Editing a nanobody against a Planococcus DUF3168 protein

The nanobody covered a largely helical surface of its target, a DUF3168 domain-containing protein from Planococcus, where leucines lay among polar and charged side chains. All structures and binding outcomes described here were computed, and none was measured. Residues are numbered sequentially along each chain, not by an antibody scheme.

Target sequence: MKEVEHLTTNLIPTVELQKAVYQKLSAHYTTYDLRPPNAQFPYILIGEDVTVDNLTKGDKRTTHNLTIHTFSQSTKSLESKTMNHLVKESLLNDLELSGFYVDLNKLSMMMTTKEEETDGAIHHGIIQFDITIREK

Starting nanobody: QVQLVESGGGLVQAGGSLRLSCAASRSTRTILLMGWYRQAPGKQRELVADIFNSGVALYADSVKGRFTIARDNAKNTAYLQMNSLKPEDTAVYYCNAKFFGSTRGNLWGQGTQVTVSS

Co-folded model of the target and the binder:
């Protein structure tokens, strides 16, 4: 009995957030948490998770500024725009984590830059979220 | 099993119009994104237009102003109205659907031929 209770309290906020984000995004595009040397376009990279503890008595909360990167080597910007909006819609709706409530979830920034390469331009999307999660 | 059923292709003269339909049969989940890709012989498949569940629609520059995409969320169906058709629009048009959630949900239709004669 006591051993089962201890297992349910060992979840790490950043790990569970990354798992949930990966599952949602990898359903639609190749998604990495660490870019391999030969990544094929298009793909998504789960980037930095800047975390702050917001502990109060009775509540264990963490606030995450999570960065998602999209990469597209299409001759037109349509693929990049679609990917960026899909990341936004996928993560702002129905994001669920094992062992945590999602108390706040909002888009904090979205931008696209263009990187020149020998085989054409790479469209690089940067989408950031502020997500506050709390232990169940 | 969810299947995409496409219709509405055919032969039309330049300047004419066609309306493509794509319906997701037996779907029990909300579709996040529906869209059309097209592929002409010897060319790569390219995204033409897509529309999110929210109603946000995006278009390739080559079709902007001529094509309109719409969806009926209650019927899980998307429509592509293609006006002012040009011979360079000739291709097989493939419907694609992406679902909400963590489950893999990237589905493709069988394709529908659109031929625009000069």
């Amino acid at each position: 009995m006591k051993e089962v209770e201890h297992l349910t309290t060992n979840l790490i906020p950043t790990v569970e957030l990354q798992k949930a984000v990966y599952q949602k995004l990898s359903a639609h595009y190749t998604t990495y948490d660490l870019r391999p040397p030969n990544a094929q376009f298009p793909y998504i990279l789960i980037g930095e998770d800047v975390t702050v503890d917001n502990l109060t008595k009775g509540d264990k909360r963490t606030t995450h500024n999570l960065t998602i990167h999209t990469f597209s080597q299409s001759t037109k910007s349509l693929e990049s725009k679609t990917m960026n909006h899909l990341v936004k819609e996928s993560l702002l709706n129905d994001l669920e984590l094992s062992g945590f409530y999602v108390d706040l979830n909002k888009l904090s920034m979205m931008m696209t830059t263009k990187e020149e390469e020998t085989d054409g331009a790479i469209h690089h999307g940067i989408i950031q979220f502020d997500i506050t999660i709390r232990e169940k | 099993q969810v299947q995409l059923v496409e219709s509405g292709g055919g032969l039309v003269q330049a300047g004419g119009s066609l309306r493509l339909s794509c319906a997701a049969s037996r779907s029990t989940r909300t579709i996040l994104l529906m869209g059309w890709y097209r592929q002409a012989p010897g060319k790569q498949r390219e995204l033409v237009a897509d529309i999110f569940n929210s109603g946000v629609a995006l278009y390739a520059d080559s079709v902007k102003g001529r094509f309109t995409i719409a969806r009926d969320n209650a019927k899980n169906t998307a429509y592509l109205q293609m006006n002012s058709l040009k011979p360079e629009d000739t291709a097989v048009y493939y419907c694609n659907a992406k679902f909400f959630g963590s489950t893999r949900g990237n589905l493709w239709g069988q394709g529908t031929q659109v031929t625009v004669s000069s």

In the starting model, the binder's framework Leu47 and CDR2 residues Asp50, Phe52, Val56 and Leu58 lay along target Leu78 to Leu86. CDR1 reached target Leu86 and Glu89, while CDR3 met Gln23 and His28. This design began as the current lead, against which variants were judged.

The first variant, D50Y with Y59M, was a far poorer predicted binder. In CDR2, Asp50 had hydrogen-bonded to target Thr82, while Tyr59 only grazed Leu78. A bulky tyrosine may not have fitted where the short carboxylate sat, but the variant had no reliable pose in which to check this.

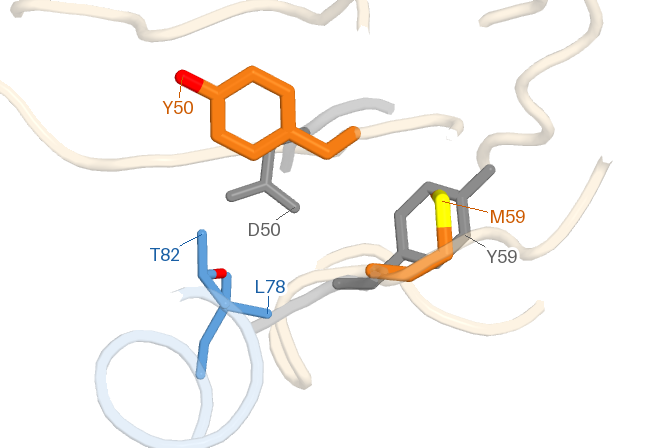
D50Y and Y59M are shown near target Leu78 and Thr82, with old side chains in gray, new ones in orange and target residues in blue. Here and below, any dashes link polar atoms that lie close in one sampled model; some don't hold up in repeat predictions, and the text doesn't count them.

With L58F and G105D, the modelled interaction got much weaker. Binder Leu58 had nestled against target Leu78, Lys81 and Thr82, and Gly105 in CDR3 had brushed Ala27. The new contacts were uncertain, so either crowding by the ring or a charge in place of flexible glycine could have been responsible.

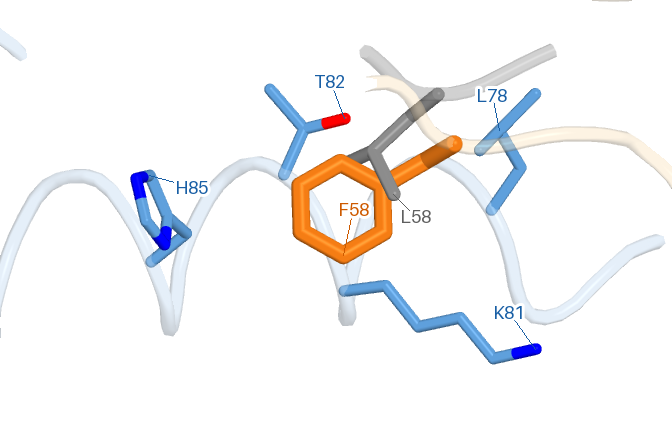
L58F is shown with target Leu78, Lys81, Thr82 and His85.

Pairing L33Q in CDR1 with F99Y in CDR3 was predicted to impair binding severely. Binder Leu33 had lightly touched target Thr82 and Leu86, and Phe99 had hydrogen-bonded to His28 through its backbone, which tyrosine could also offer. These contacts did not explain the loss, and no dependable pose emerged.

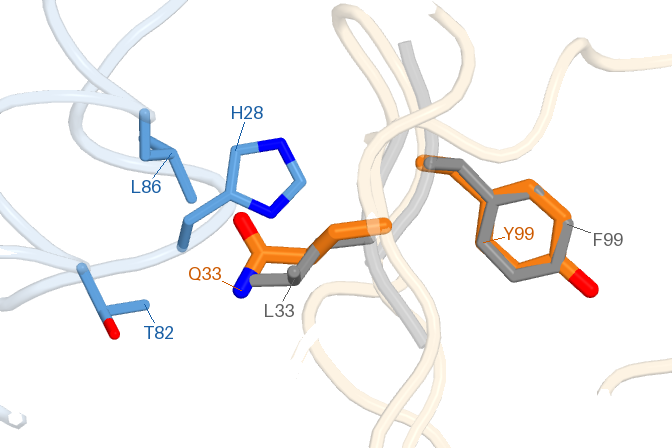
L33Q and F99Y are shown with target His28, Thr82 and Leu86.

L58P with R104K was expected to reduce affinity sharply. Arg104 in CDR3 had only skimmed target Ala27, and lysine kept its charge. Proline at binder position 58 was the likelier problem, since it lacks leucine's reach toward target Leu78, Lys81 and Thr82 and can distort a strand, although the variant's placement was unclear.

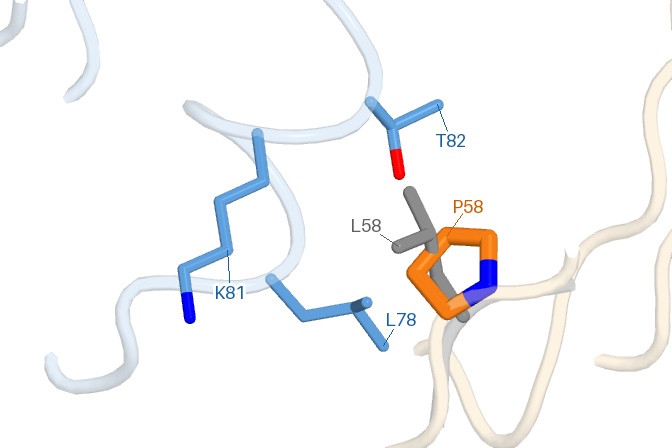
L58P is shown with target Leu78, Lys81 and Thr82.

F52E with K98H was predicted to be strongly deleterious. Binder Phe52 had rested against target Thr82, His85 and Leu86, and Lys98 in CDR3 against His28 and Leu86. No trustworthy pose remained. Glutamate plausibly made a poor neighbour for leucine, and histidine may have lacked lysine's flexible reach.

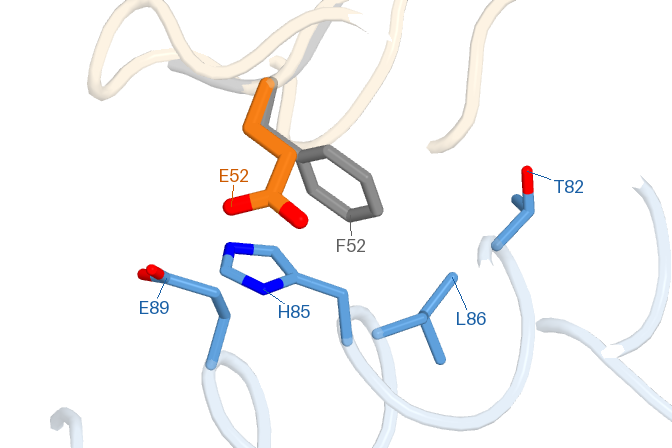
F52E is overlaid on the current lead's pose, beside target Thr82, His85, Leu86 and Glu89.

The variant carrying L33I and G101F was a much poorer predicted binder. Binder Leu33 had been at the fringe of target Thr82 and Leu86, and Gly101 in CDR3 at the fringe of Lys24, Ala27 and His28. Altered branching or added bulk might have disturbed the loops, but the new arrangement was unresolved.

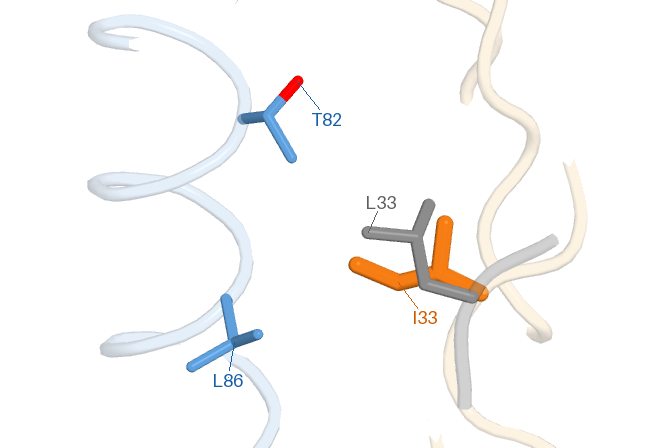
L33I is shown with target Thr82 and Leu86.

Combining F52N and R104Y made the modelled interaction far weaker. Asparagine removed the broad aromatic face that binder Phe52 had presented to target Thr82, His85 and Leu86. That probably mattered more than Arg104's faint contact with target Ala27, though the edits were not separated and the variant could not be placed reliably.

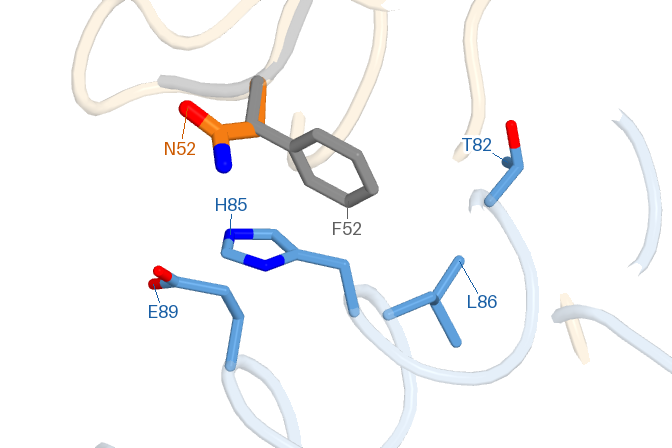
F52N is overlaid on the current lead's pose, beside target Thr82, His85, Leu86 and Glu89.

D50Y with R104S was predicted to impair binding greatly, and it left no credible pose. Both variants with tyrosine at binder position 50 had now fared alike with different partners. This suggested, without proving, that a small hydrogen-bond acceptor suited the hydroxyl of target Thr82.

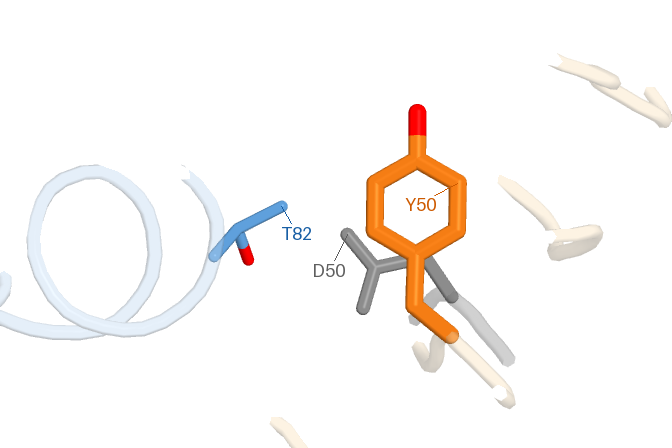
D50Y is shown with target Thr82.

L58T together with S102Y was expected to reduce affinity substantially. Threonine offered less hydrocarbon than leucine to target Leu78, Lys81 and Thr82, while tyrosine enlarged a CDR3 serine that had leaned on target Gln23. With the new contacts unknown, both lost packing and crowding were possible causes.

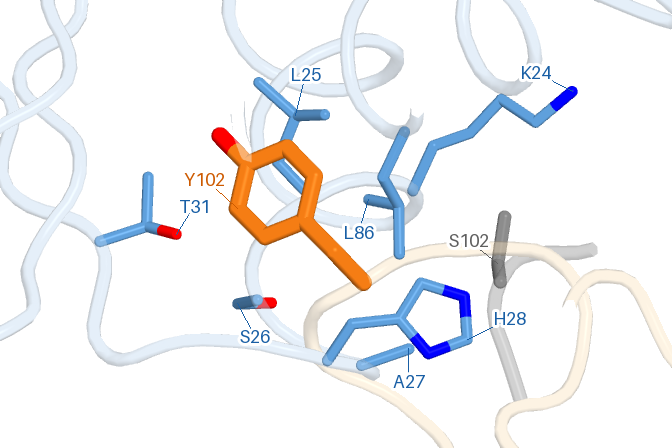
S102Y is overlaid on the current lead's pose, near target Lys24, Ala27 and His28.

F100S with G105H, both in CDR3, was predicted to be neutral, and the current lead stayed. Binder Phe100 had only grazed target Glu89 and Asn93, and serine made no lasting contact. His105 brushed target Ala27 as glycine had, while binder Leu32 lost its packing against Leu86. The lightly engaged edited positions apparently tolerated this pair.

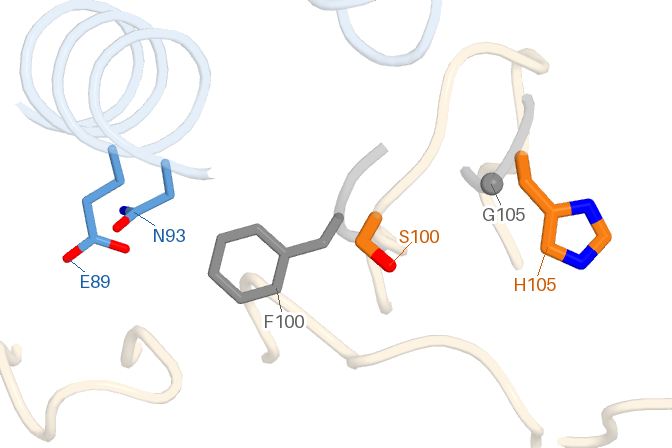
G105H and F100S are shown with target Glu89 and Asn93.

S54A with K98N gave a far poorer predicted binder, with no well-defined pose. Ser54 in CDR2 had made glancing contact with target His85 and Glu89. Shortening binder Lys98 may have withdrawn its packing against target His28 and Leu86, a reading that also fitted the K98H variant.

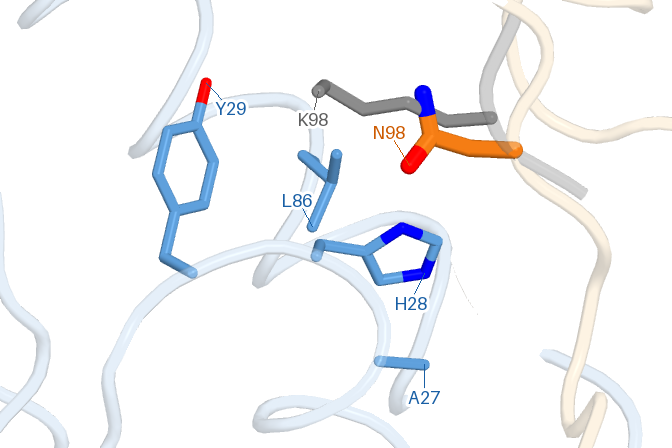
K98N is shown with target Ala27, His28, Tyr29 and Leu86.

L32M with Y59R was predicted to improve binding, and this variant became the current lead. In CDR1, Met32 kept leucine's contacts with target Leu86 and Glu89 and also reached His28. Binder Arg59 grazed target Leu78 as tyrosine had, and Phe52 lost its packing against Thr82. The longer, flexible methionine may have helped by bridging the target's helices, but neither edit was tried alone.

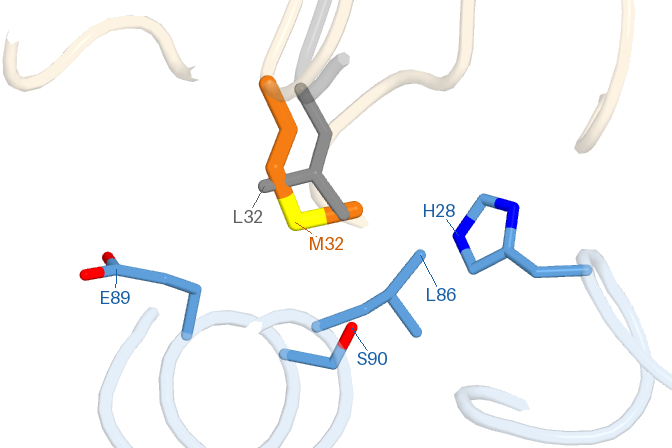
L32M is shown with target His28, Leu86, Glu89 and Ser90.

Adding F52A and S54Y made the modelled interaction much weaker. In the current lead, Phe52 lay against target His85, Leu86 and Glu89, with Ser54 at the edge of that patch. The variant's pose was uncertain. Loss of the ring at position 52 again offered an explanation, though tyrosine at 54 could have added crowding.

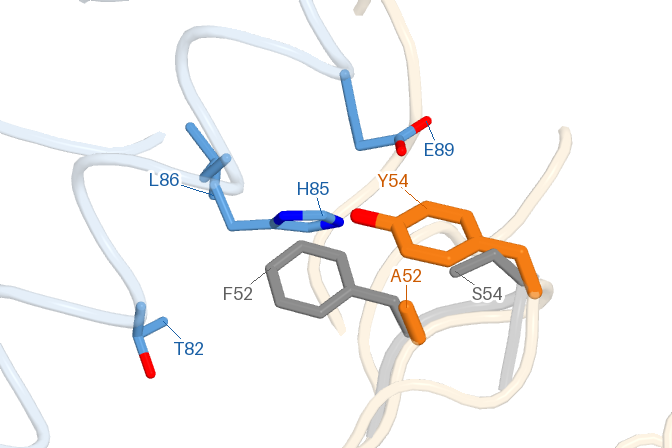
F52A and S54Y are overlaid on the current lead's pose, beside target Thr82, His85, Leu86 and Glu89.

G101S with G105P was expected to enhance affinity, and both edits were carried forward. In the preceding lead, Gly101 had skimmed target Lys24, Ala27 and His28, and the Gly105 backbone had hydrogen-bonded to His28. Neither replacement held a steady contact. Instead, binder Phe100 gained a backbone hydrogen bond to target Lys24, Ser102 settled against that lysine, and Asn106 hydrogen-bonded to His28. Replacing glycines restricts a backbone, so the pair may have reshaped CDR3 to the benefit of neighbouring residues.

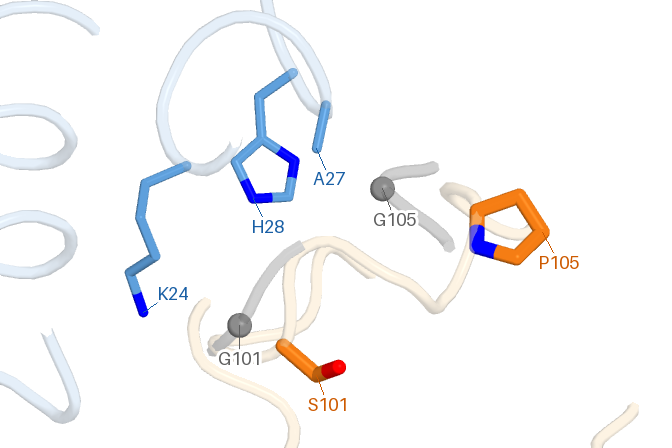
G101S and G105P are shown with target Lys24, Ala27 and His28.

S54D with F100Y was predicted to be beneficial, and both edits joined the current lead. Where serine had made only light contact, binder Asp54 hydrogen-bonded to target His85 and pressed against Glu89, despite their like charges. Binder Tyr100 kept phenylalanine's backbone bond to target Lys24 and its packing against Glu89 and Asn93, and added a hydrogen bond to Glu89. Binder Phe52 regained target Thr82, while Ser102 lost its packing against Gln23 and Lys24. The new hydrogen bonds presumably outweighed these losses and the repulsion.

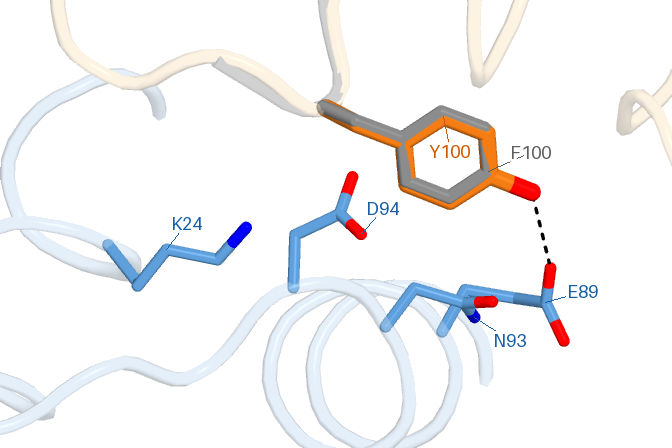
F100Y is shown with target Lys24, Glu89, Asn93 and Asp94.

The best design overall carried L32M, S54D, Y59R, F100Y, G101S and G105P. It was a far better predicted binder than the start, with a confidently modelled interface.

Final nanobody: QVQLVESGGGLVQAGGSLRLSCAASRSTRTIMLMGWYRQAPGKQRELVADIFNDGVALRADSVKGRFTIARDNAKNTAYLQMNSLKPEDTAVYYCNAKFYSSTRPNLWGQGTQVTVSS

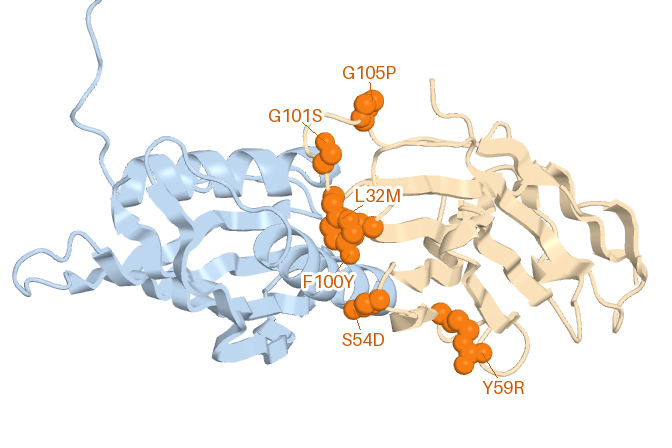
The whole final complex is shown with the target in pale blue, the binder in pale orange and side chains that differ from the start as orange spheres.

The predictions favored a binder that kept small, polar Asp50 opposite target Thr82, aromatic Phe52 over His85 and Leu86, and aliphatic Leu58 beside Leu78, supported by binder Leu47 and Val56. Around target His28, they favored long, flexible side chains at binder positions 32 and 98, and a CDR3 containing Ser101 and Pro105 that offered hydrogen bonds from Asn106 and the Phe99 backbone. Target His85 and Glu89 appeared to suit hydrogen-bonding partners such as binder Asp54 and Tyr100. Because edits always came in pairs, individual roles remained inferences, but the predictions argued against bulk at binder position 50, removing the ring at 52, or replacing Leu58 or Lys98.